# A nanobody against an archaeal queuine tRNA-ribosyltransferase

The target is queuine tRNA-ribosyltransferase from a Nitrososphaerales archaeon, possibly just one domain of it: MLDYVFGAGVSQALEGREVSIECSKKTGRIKHIYVDGKILATLRPDGGLALTLHGARALLNSKAFRENCVIVSEEAEEAARAGKSIFAKHVIKAGRRIRPGSEVAVLNKRGELLAVGKAVLSAKMMKVFECGVAVKVRTGNA

The starting nanobody: DVQLQESGGGLVQAGGSLRLSCAASGSTFDDFIVGWWRQAPGKEREFVARIFDGDDTYLADSVKGRFTISIDSAENTLALQMNRLKPEDTAVYYCFAYGYHDYWGQGTQVTVSS

Co-folded model of the target and the binder:
Amino acid sequence: MLDYVFGAGVSQALEGREVSIECSKKTGRIKHIYVDGKILATLRPDGGLALTLHGARALLNSKAFRENCVIVSEEAEEAARAGKSIFAKHVIKAGRRIRPGSEVAVLNKRGELLAVGKAVLSAKMMKVFECGVAVKVRTGNA
Amino acid sequence: DVQLQESGGGLVQAGGSLRLSCAASGSTFDDFIVGWWRQAPGKEREFVARIFDGDDTYLADSVKGRFTISIDSAENTLALQMNRLKPEDTAVYYCFAYGYHDYWGQGTQVTVSS
Repeated sequence: MLDYVFGAGVSQALEGREVSIECSKKTGRIKHIYVDGKILATLRPDGGLALTLHGARALLNSKAFRENCVIVSEEAEEAARAGKSIFAKHVIKAGRRIRPGSEVAVLNKRGELLAVGKAVLSAKMMKVFECGVAVKVRTGNA
Repeated sequence: DVQLQESGGGLVQAGGSLRLSCAASGSTFDDFIVGWWRQAPGKEREFVARIFDGDDTYLADSVKGRFTISIDSAENTLALQMNRLKPEDTAVYYCFAYGYHDYWGQGTQVTVSS
């Protein structure tokens, strides 16, 4: 599932870690994915994954996962950590797998994790647009 | 776990060059966002450079054009080539790797005399 959502090879970031899956007892569908006893991601009703900050850090051990990352300028760092939306004008680089609705990790220029959230724009549109929201942050790394 | 060890520090005259190296045990640098921070006496740590995906580099403005960061995948080493060194480059230089955990080396001293 992780490789399907985030790209081939992403699940390799979890090699050697304790990984478990919690399923709904009622439906049998995946509900949560855990790594080392903490929630990595939650399955959304629409079939997407909602990453936790812990999950994003775990997946950053994978070169492949970086195509799901957005790098933002210093001006957006405080807002991202506070859980506020990221504007397209502040996106410096966007991973090639990013489409509207993609789950993304938000990094600063130094590579530090700032937030996780959902892309509003594709990677290409983030680089072209000078206005509007690029990422709706769900959780900031205050 | 990953352990990082820096080498290549030393004393050099202003205008000179040094090449720092960082060796990793327990994993490869290709799996991490890796780079260098430095700390001068009595100051907070200062970002120097990082490399992403083996070739996507970012350097601090204070060292841009003078320093080059690279990974040798075959040797599994991270390098910082420092040219045209200035006295203000004097610091302990720390190798870092960001991933599941943040990993740091113990540091190597660089001293640039005028």

Every structure and outcome here is computed, and none has been checked by experiment. Positions are numbered sequentially along each chain, not by an antibody scheme.

The site combines a helical face of the target, carrying H54, R57, A58, N61, K63 and R66, with a loop running from K109 to E112. In the starting model, the binder's CDR3 lays Y100 against the helical face, pairs D102 with target R57 and rests Y98 on the loop. Binder W37, F47 and R50 gather around target R110. In CDR2, D53 and D56 form salt bridges with target R66 and K93, while CDR1 reaches target R66 and G111.

## CDR2 and the CDR3 aromatics

The first round changes F to M at position 52, and the variant is predicted to perform far better than the starting design. The phenylalanine packs against target R66 and I71, whereas methionine only grazes these and K93. New packing appears elsewhere: binder I33 on target R66, Y58 on R110, and Y100 on D36. A slimmer, flexible side chain may let the surrounding loops settle closer. This becomes the working design.

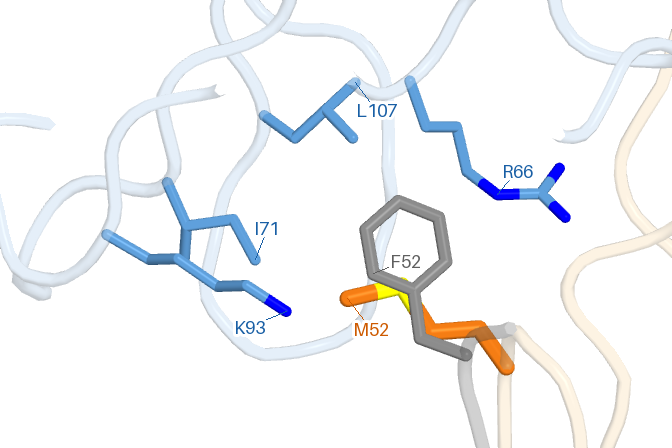
F to M at position 52, with the old side chain gray, the new one orange, and target R66, I71, K93 and L107 blue. Only one of the repeated predictions is pictured each time, with dashes for its possible hydrogen bonds; the discussion ignores those that don't recur across predictions.

Next come Y to W at position 98, Y to D at 100 and H to L at 101, giving a far worse predicted binder than the working design. No reliable pose emerges. Binder Y98 normally hydrogen bonds to target E112, and H101 hardly touches anything. Y100 has the most to lose, since it packs on target R17, D36, H54 and A58 and hydrogen bonds to D36. Aspartate would remove that ring and bring a negative charge toward D36, though the three mutations cannot be separated.

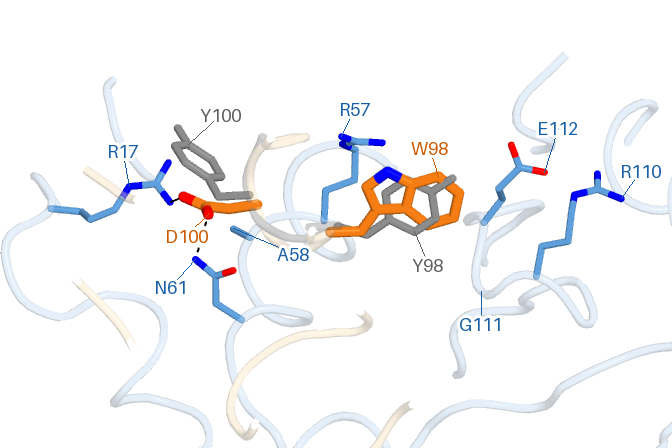
Y to D at position 100 and Y to W at 98, with target R17, R57, A58, N61 and R110 to E112.

With D to Q at position 56, Y to R at 98 and Y to D at 100, predicted binding drops steeply. Again the model finds no convincing pose. Glutamine cannot keep the salt bridge to target K93, and both tyrosine rings are gone. The aspartate at 100 is shared with the previous round, which makes it a suspect without isolating it.

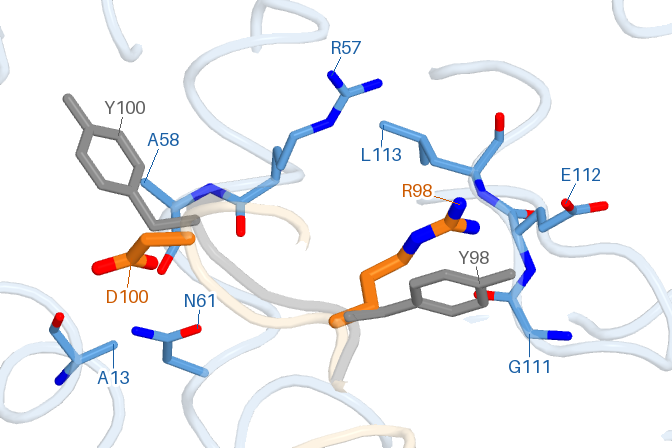
Y to D at position 100 and Y to R at 98, laid onto the earlier design's pose, with target R57, A58, N61, G111 and E112.

Carrying D to T at position 53, the binder forms a weaker modelled interaction than the working design. Threonine still packs on target K63 but loses the salt bridge to R66. Binder M52 gains packing on R66, apparently too little to make up for the missing charge beside two basic residues.

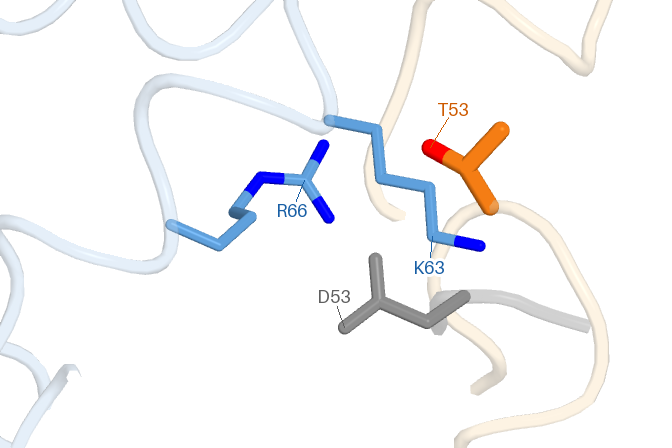
D to T at position 53, with target K63 and R66.

## CDR1 and the length of CDR3

Following I to T at position 33, predicted binding is greatly reduced, and no dependable pose remains. Isoleucine spans target R66 and G111, linking the helical face to the loop. Threonine is shorter and polar, and probably cannot fill that space.

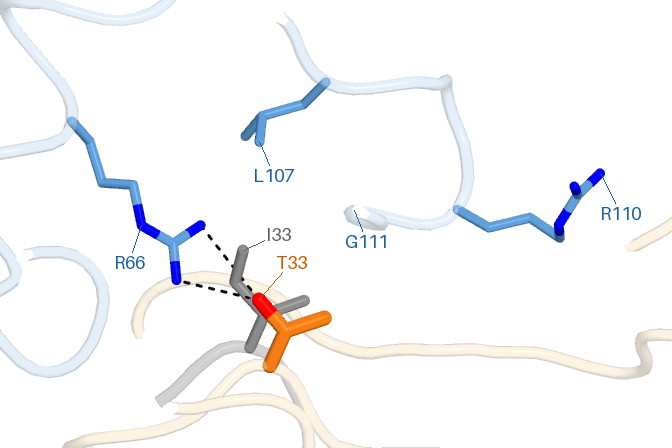
I to T at position 33, with target R66, L107, R110 and G111.

With D to N at position 31, the modelled complex holds about as well as before. The aspartate only skims the target around N61 and R66. The asparagine variant gains backbone hydrogen bonds from binder 31 to target R66 and from Y100 to R57, but loses I33's packing on R66. The charge seems dispensable here, and the working design stays unchanged.

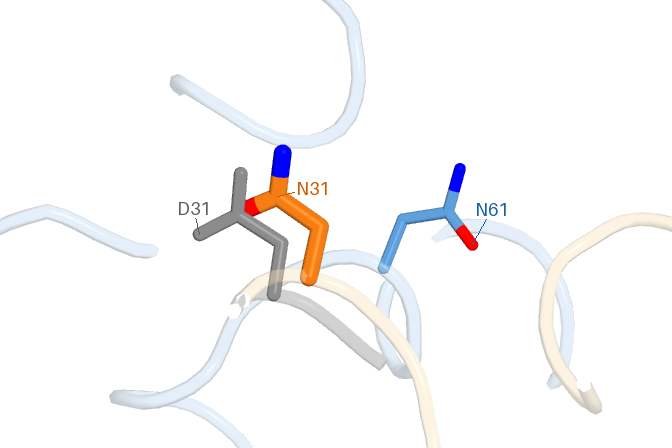
D to N at position 31, with target N61.

The variant with Y to M at position 103 is predicted to perform on par with the working design. Tyrosine just brushes target R17 and methionine makes no lasting contact, as suits a position at the rim. The mutation is not kept.

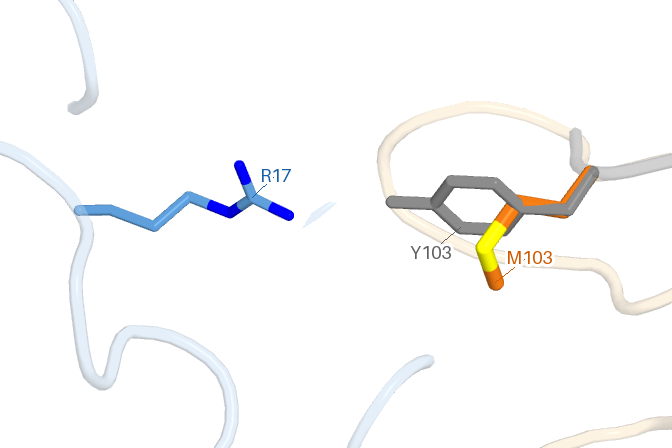
Y to M at position 103, with target R17.

Changing G to V at position 99 gives a far worse predicted binder, with no trustworthy pose. The glycine makes only light contact with target R57 and N61, but it immediately precedes binder Y100. A branched side chain may crowd the helix or forbid the backbone shape that positions the tyrosine.

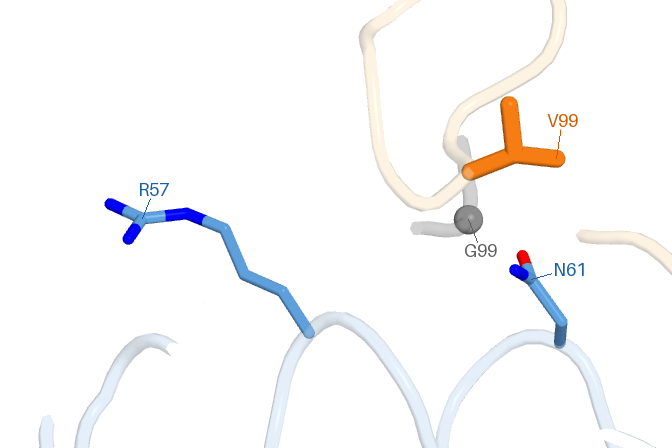
G to V at position 99, with target R57 and N61.

Given I to N at position 33, predicted binding falls sharply. As with threonine, the model cannot place the binder with confidence. A polar amide is presumably a poor substitute for the hydrocarbon packed against target R66 and G111.

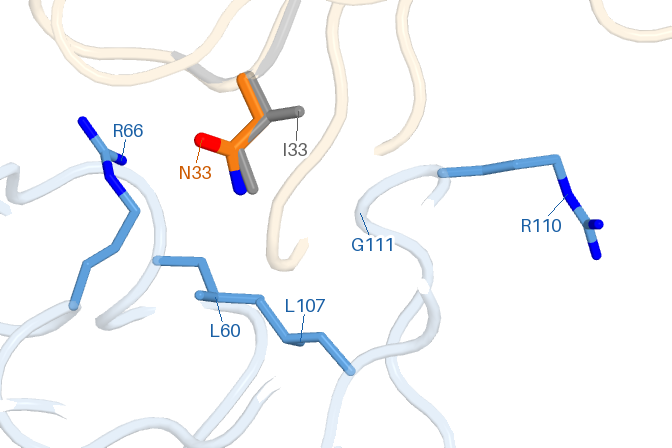
I to N at position 33, laid onto the earlier design's pose, with target L60, R66, L107, R110 and G111.

Carrying Y to R at position 98 alone, the binder forms a stronger predicted interaction, and this becomes the working design. Tyrosine packs on target G111 and E112 and hydrogen bonds to E112. Arginine retains only the E112 packing and lies near the like charge of target R57. Binder D31 gains a backbone hydrogen bond to target N61, while Y100 loses one to R57. A positive charge near E112 may help, but the contacts do not fully explain the gain. The result also suggests that this arginine was not what sank the third round.

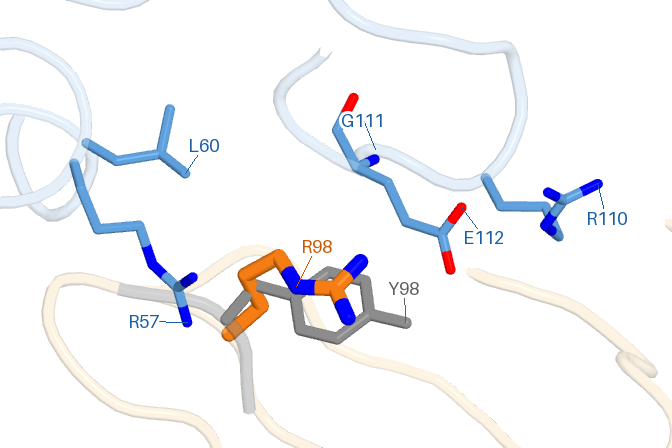
Y to R at position 98, with target R57, L60 and R110 to E112.

## The loops facing target N61, K63 and R66

Following D to N at position 31, F to Y at 32 and D to T at 53, predicted binding is much reduced. Binder N31 and Y32 make backbone hydrogen bonds to target R66, and Y32 packs on N61, but the salt bridge from 53 to R66 disappears. So does the packing of binder I33 on target R66, W37 on R110 and R98 on E112. The threonine has already hurt on its own, so it is a plausible contributor.

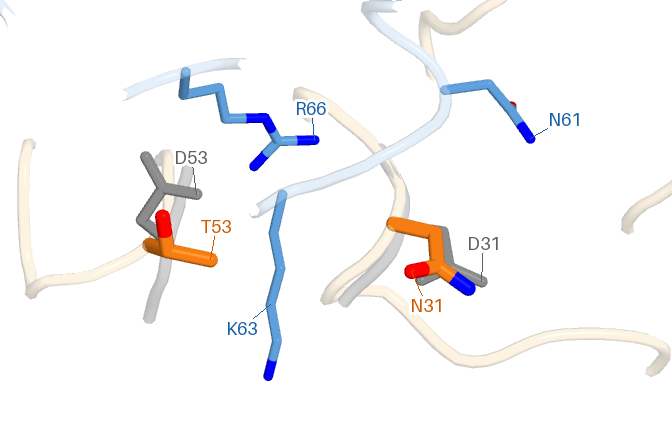
D to N at position 31 and D to T at 53, with target N61, K63 and R66.

With I to V at position 33, the modelled complex weakens greatly. Valine makes only glancing contact with target R66 and R110, where isoleucine packs on R66 and G111. Binder D31 also shifts its backbone hydrogen bond from target N61 to R66. Valine is nonpolar and just one carbon smaller, so reach appears to matter here, not merely hydrophobicity.

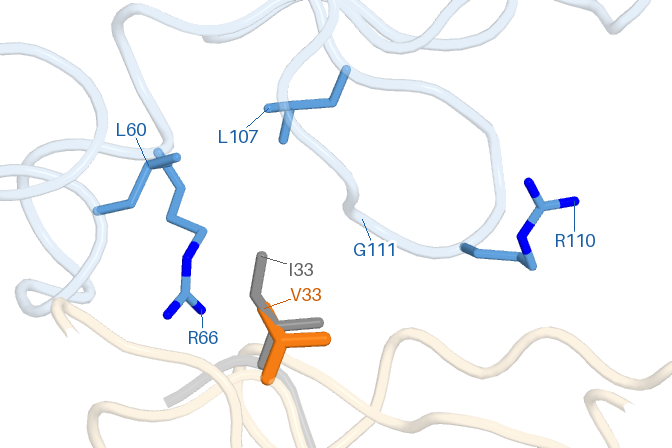
I to V at position 33, with target L60, R66, L107, R110 and G111.

Tried alone on the current working design, D to T at position 53 is predicted to perform far worse. The salt bridge to target R66 goes, and this time even the K63 packing fades. Binder I33 loses its packing on R66, and the hydrogen bonds from D31 to target N61 and Y100 to target D36 vanish. The acid seems to steady the interface well beyond its own neighbours.

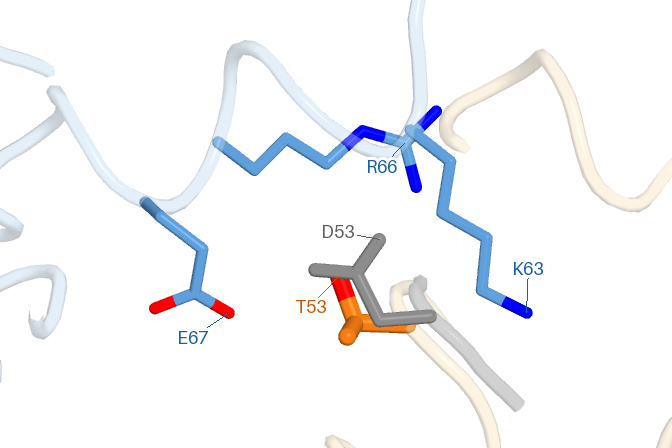
D to T at position 53, with target K63, R66 and E67.

Changing F to Y at position 32 gives about as good a predicted binder as the working design. Phenylalanine lightly touches target N61 and R66, and tyrosine packs on N61 with no clear benefit. The working design keeps its phenylalanine.

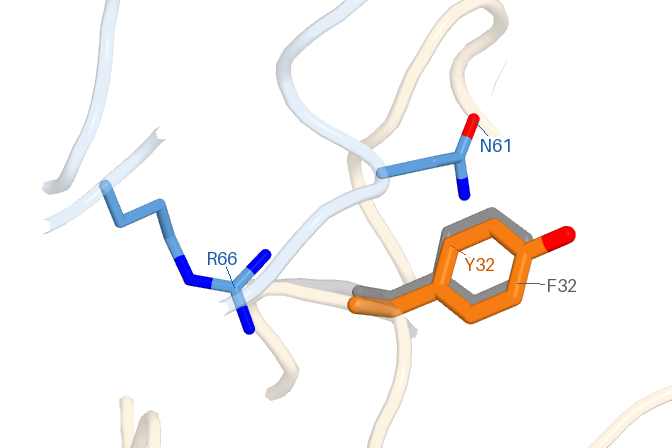
F to Y at position 32, with target N61 and R66.

Given F to H at position 32, D to F at 56 and H to K at 101, predicted binding drops a long way. Positions 32 and 101 remain marginal contacts. Binder F56 packs on target I71 and K93 but gives up the K93 salt bridge, and hydrogen bonds from binder D31 to target N61 and Y100 to target H54 are lost. Removing an acid and adding a lysine may suit this basic surface poorly, though no single mutation can be blamed.

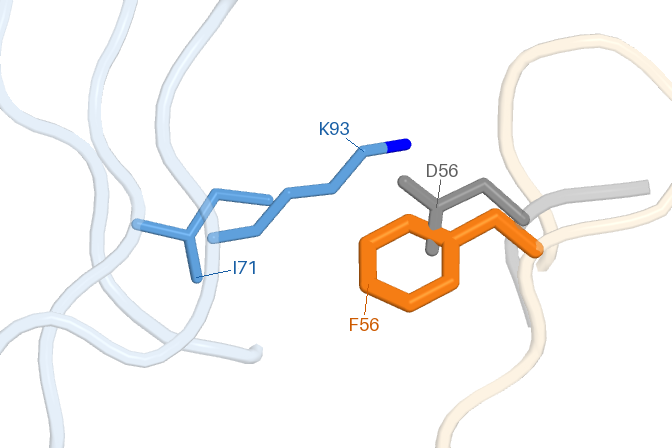
D to F at position 56, with target I71 and K93.

## Position 98 and the CDR2 turn

Carrying R to K at position 98, the binder forms a weaker predicted interaction. Lysine packs on target G111 as well as E112, and binder F32 gains packing on target N61, while D31 loses its backbone hydrogen bond there. Since the charge is unchanged, arginine's longer reach or flat guanidinium group may be what counts.

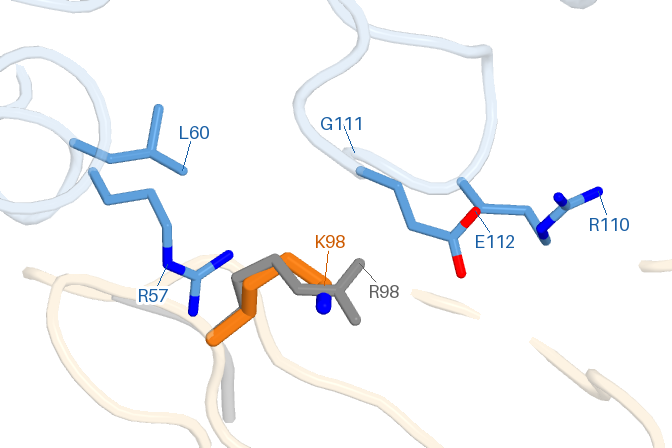
R to K at position 98, with target R57, L60 and R110 to E112.

Following F to Y at position 32, D to T at 53 and G to D at 54, predicted binding is enhanced, and all three pass into the working design. Binder Y32 stays peripheral. T53 gives up the R66 salt bridge and packs on target K63 and E67, while D54 forms a salt bridge with K63 where glycine had no steady contact. Target R66 gains backbone hydrogen bonds with binder D31 and M52, plus packing from M52, although binder Y58 loses its packing on target R110.

Alone, the tyrosine was neutral and the threonine harmful, so a reasonable inference is that D54 restores the negative charge this turn needs. It is never tested by itself, however, and the gain belongs to the combination.

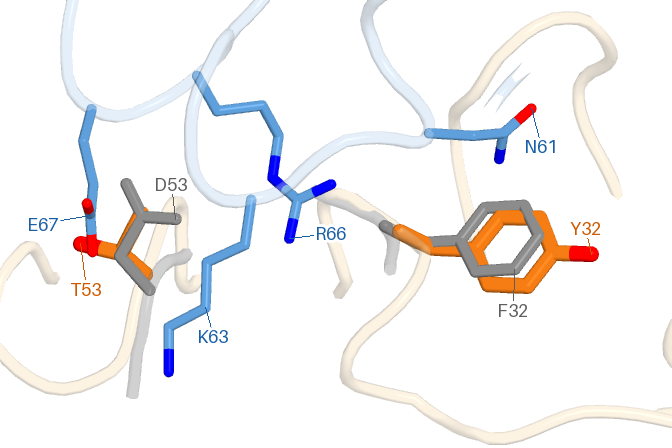
D to T at position 53 and F to Y at 32, with target N61, K63, R66 and E67.

With R to T at position 98, the modelled complex weakens markedly. Arginine extends toward target R57, while threonine scarcely reaches G111. CDR1 loosens too, losing backbone hydrogen bonds from D30 to target R66 and D31 to target N61, along with I33's packing on R66. A long side chain at 98 may help brace the neighbouring loop.

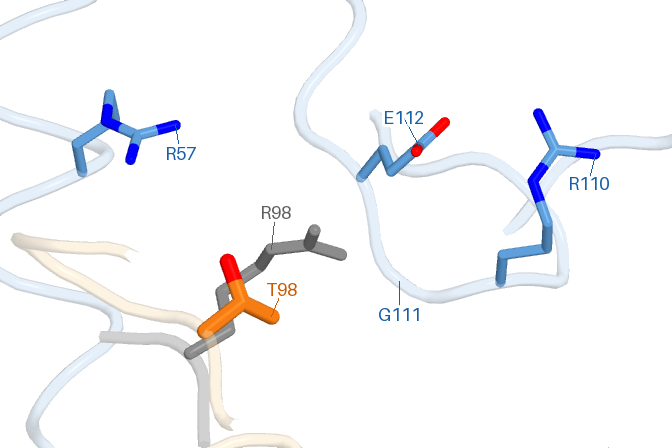
R to T at position 98, with target R57 and R110 to E112.

## The whole interface

The best design overall is the one from round 17: DVQLQESGGGLVQAGGSLRLSCAASGSTFDDYIVGWWRQAPGKEREFVARIMTDDDTYLADSVKGRFTISIDSAENTLALQMNRLKPEDTAVYYCFARGYHDYWGQGTQVTVSS

It carries Y32, M52, T53, D54 and R98, has a confidently modelled interface, and is predicted to bind far better than the start.

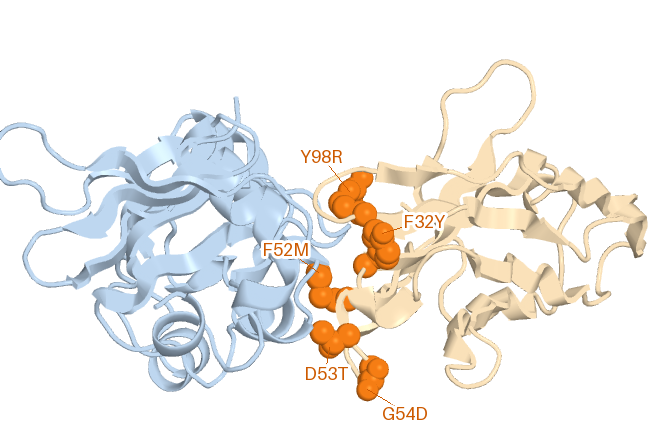
The final complex, with the target pale blue, the binder pale orange and the side chains that differ from the start as orange spheres.

For this target, the predictions favor isoleucine at binder position 33, spanning target R66 and G111, and methionine over phenylalanine at 52, against target R66 and L107. They favor an acid in the CDR2 turn facing target K63 and R66, either D53 or D54 alongside T53 and Y32. In CDR3 they favor arginine at 98, glycine at 99 and the extensively engaged Y100, although that tyrosine is only ever replaced in company with other mutations.

Binder D56 pairs with target K93 in the best model, and its role is likewise not isolated. The salt bridge from binder D102 to target R57 and the packing of W37, F47 and R50 on target R110 also persist, though these positions are never mutated. Positions 31, 32 and 103 tolerate the single changes tried. The predictions argue against smaller or polar residues at 33, a branched side chain at 99, a short one at 98, and leaving the CDR2 turn without an acid at 53 or 54.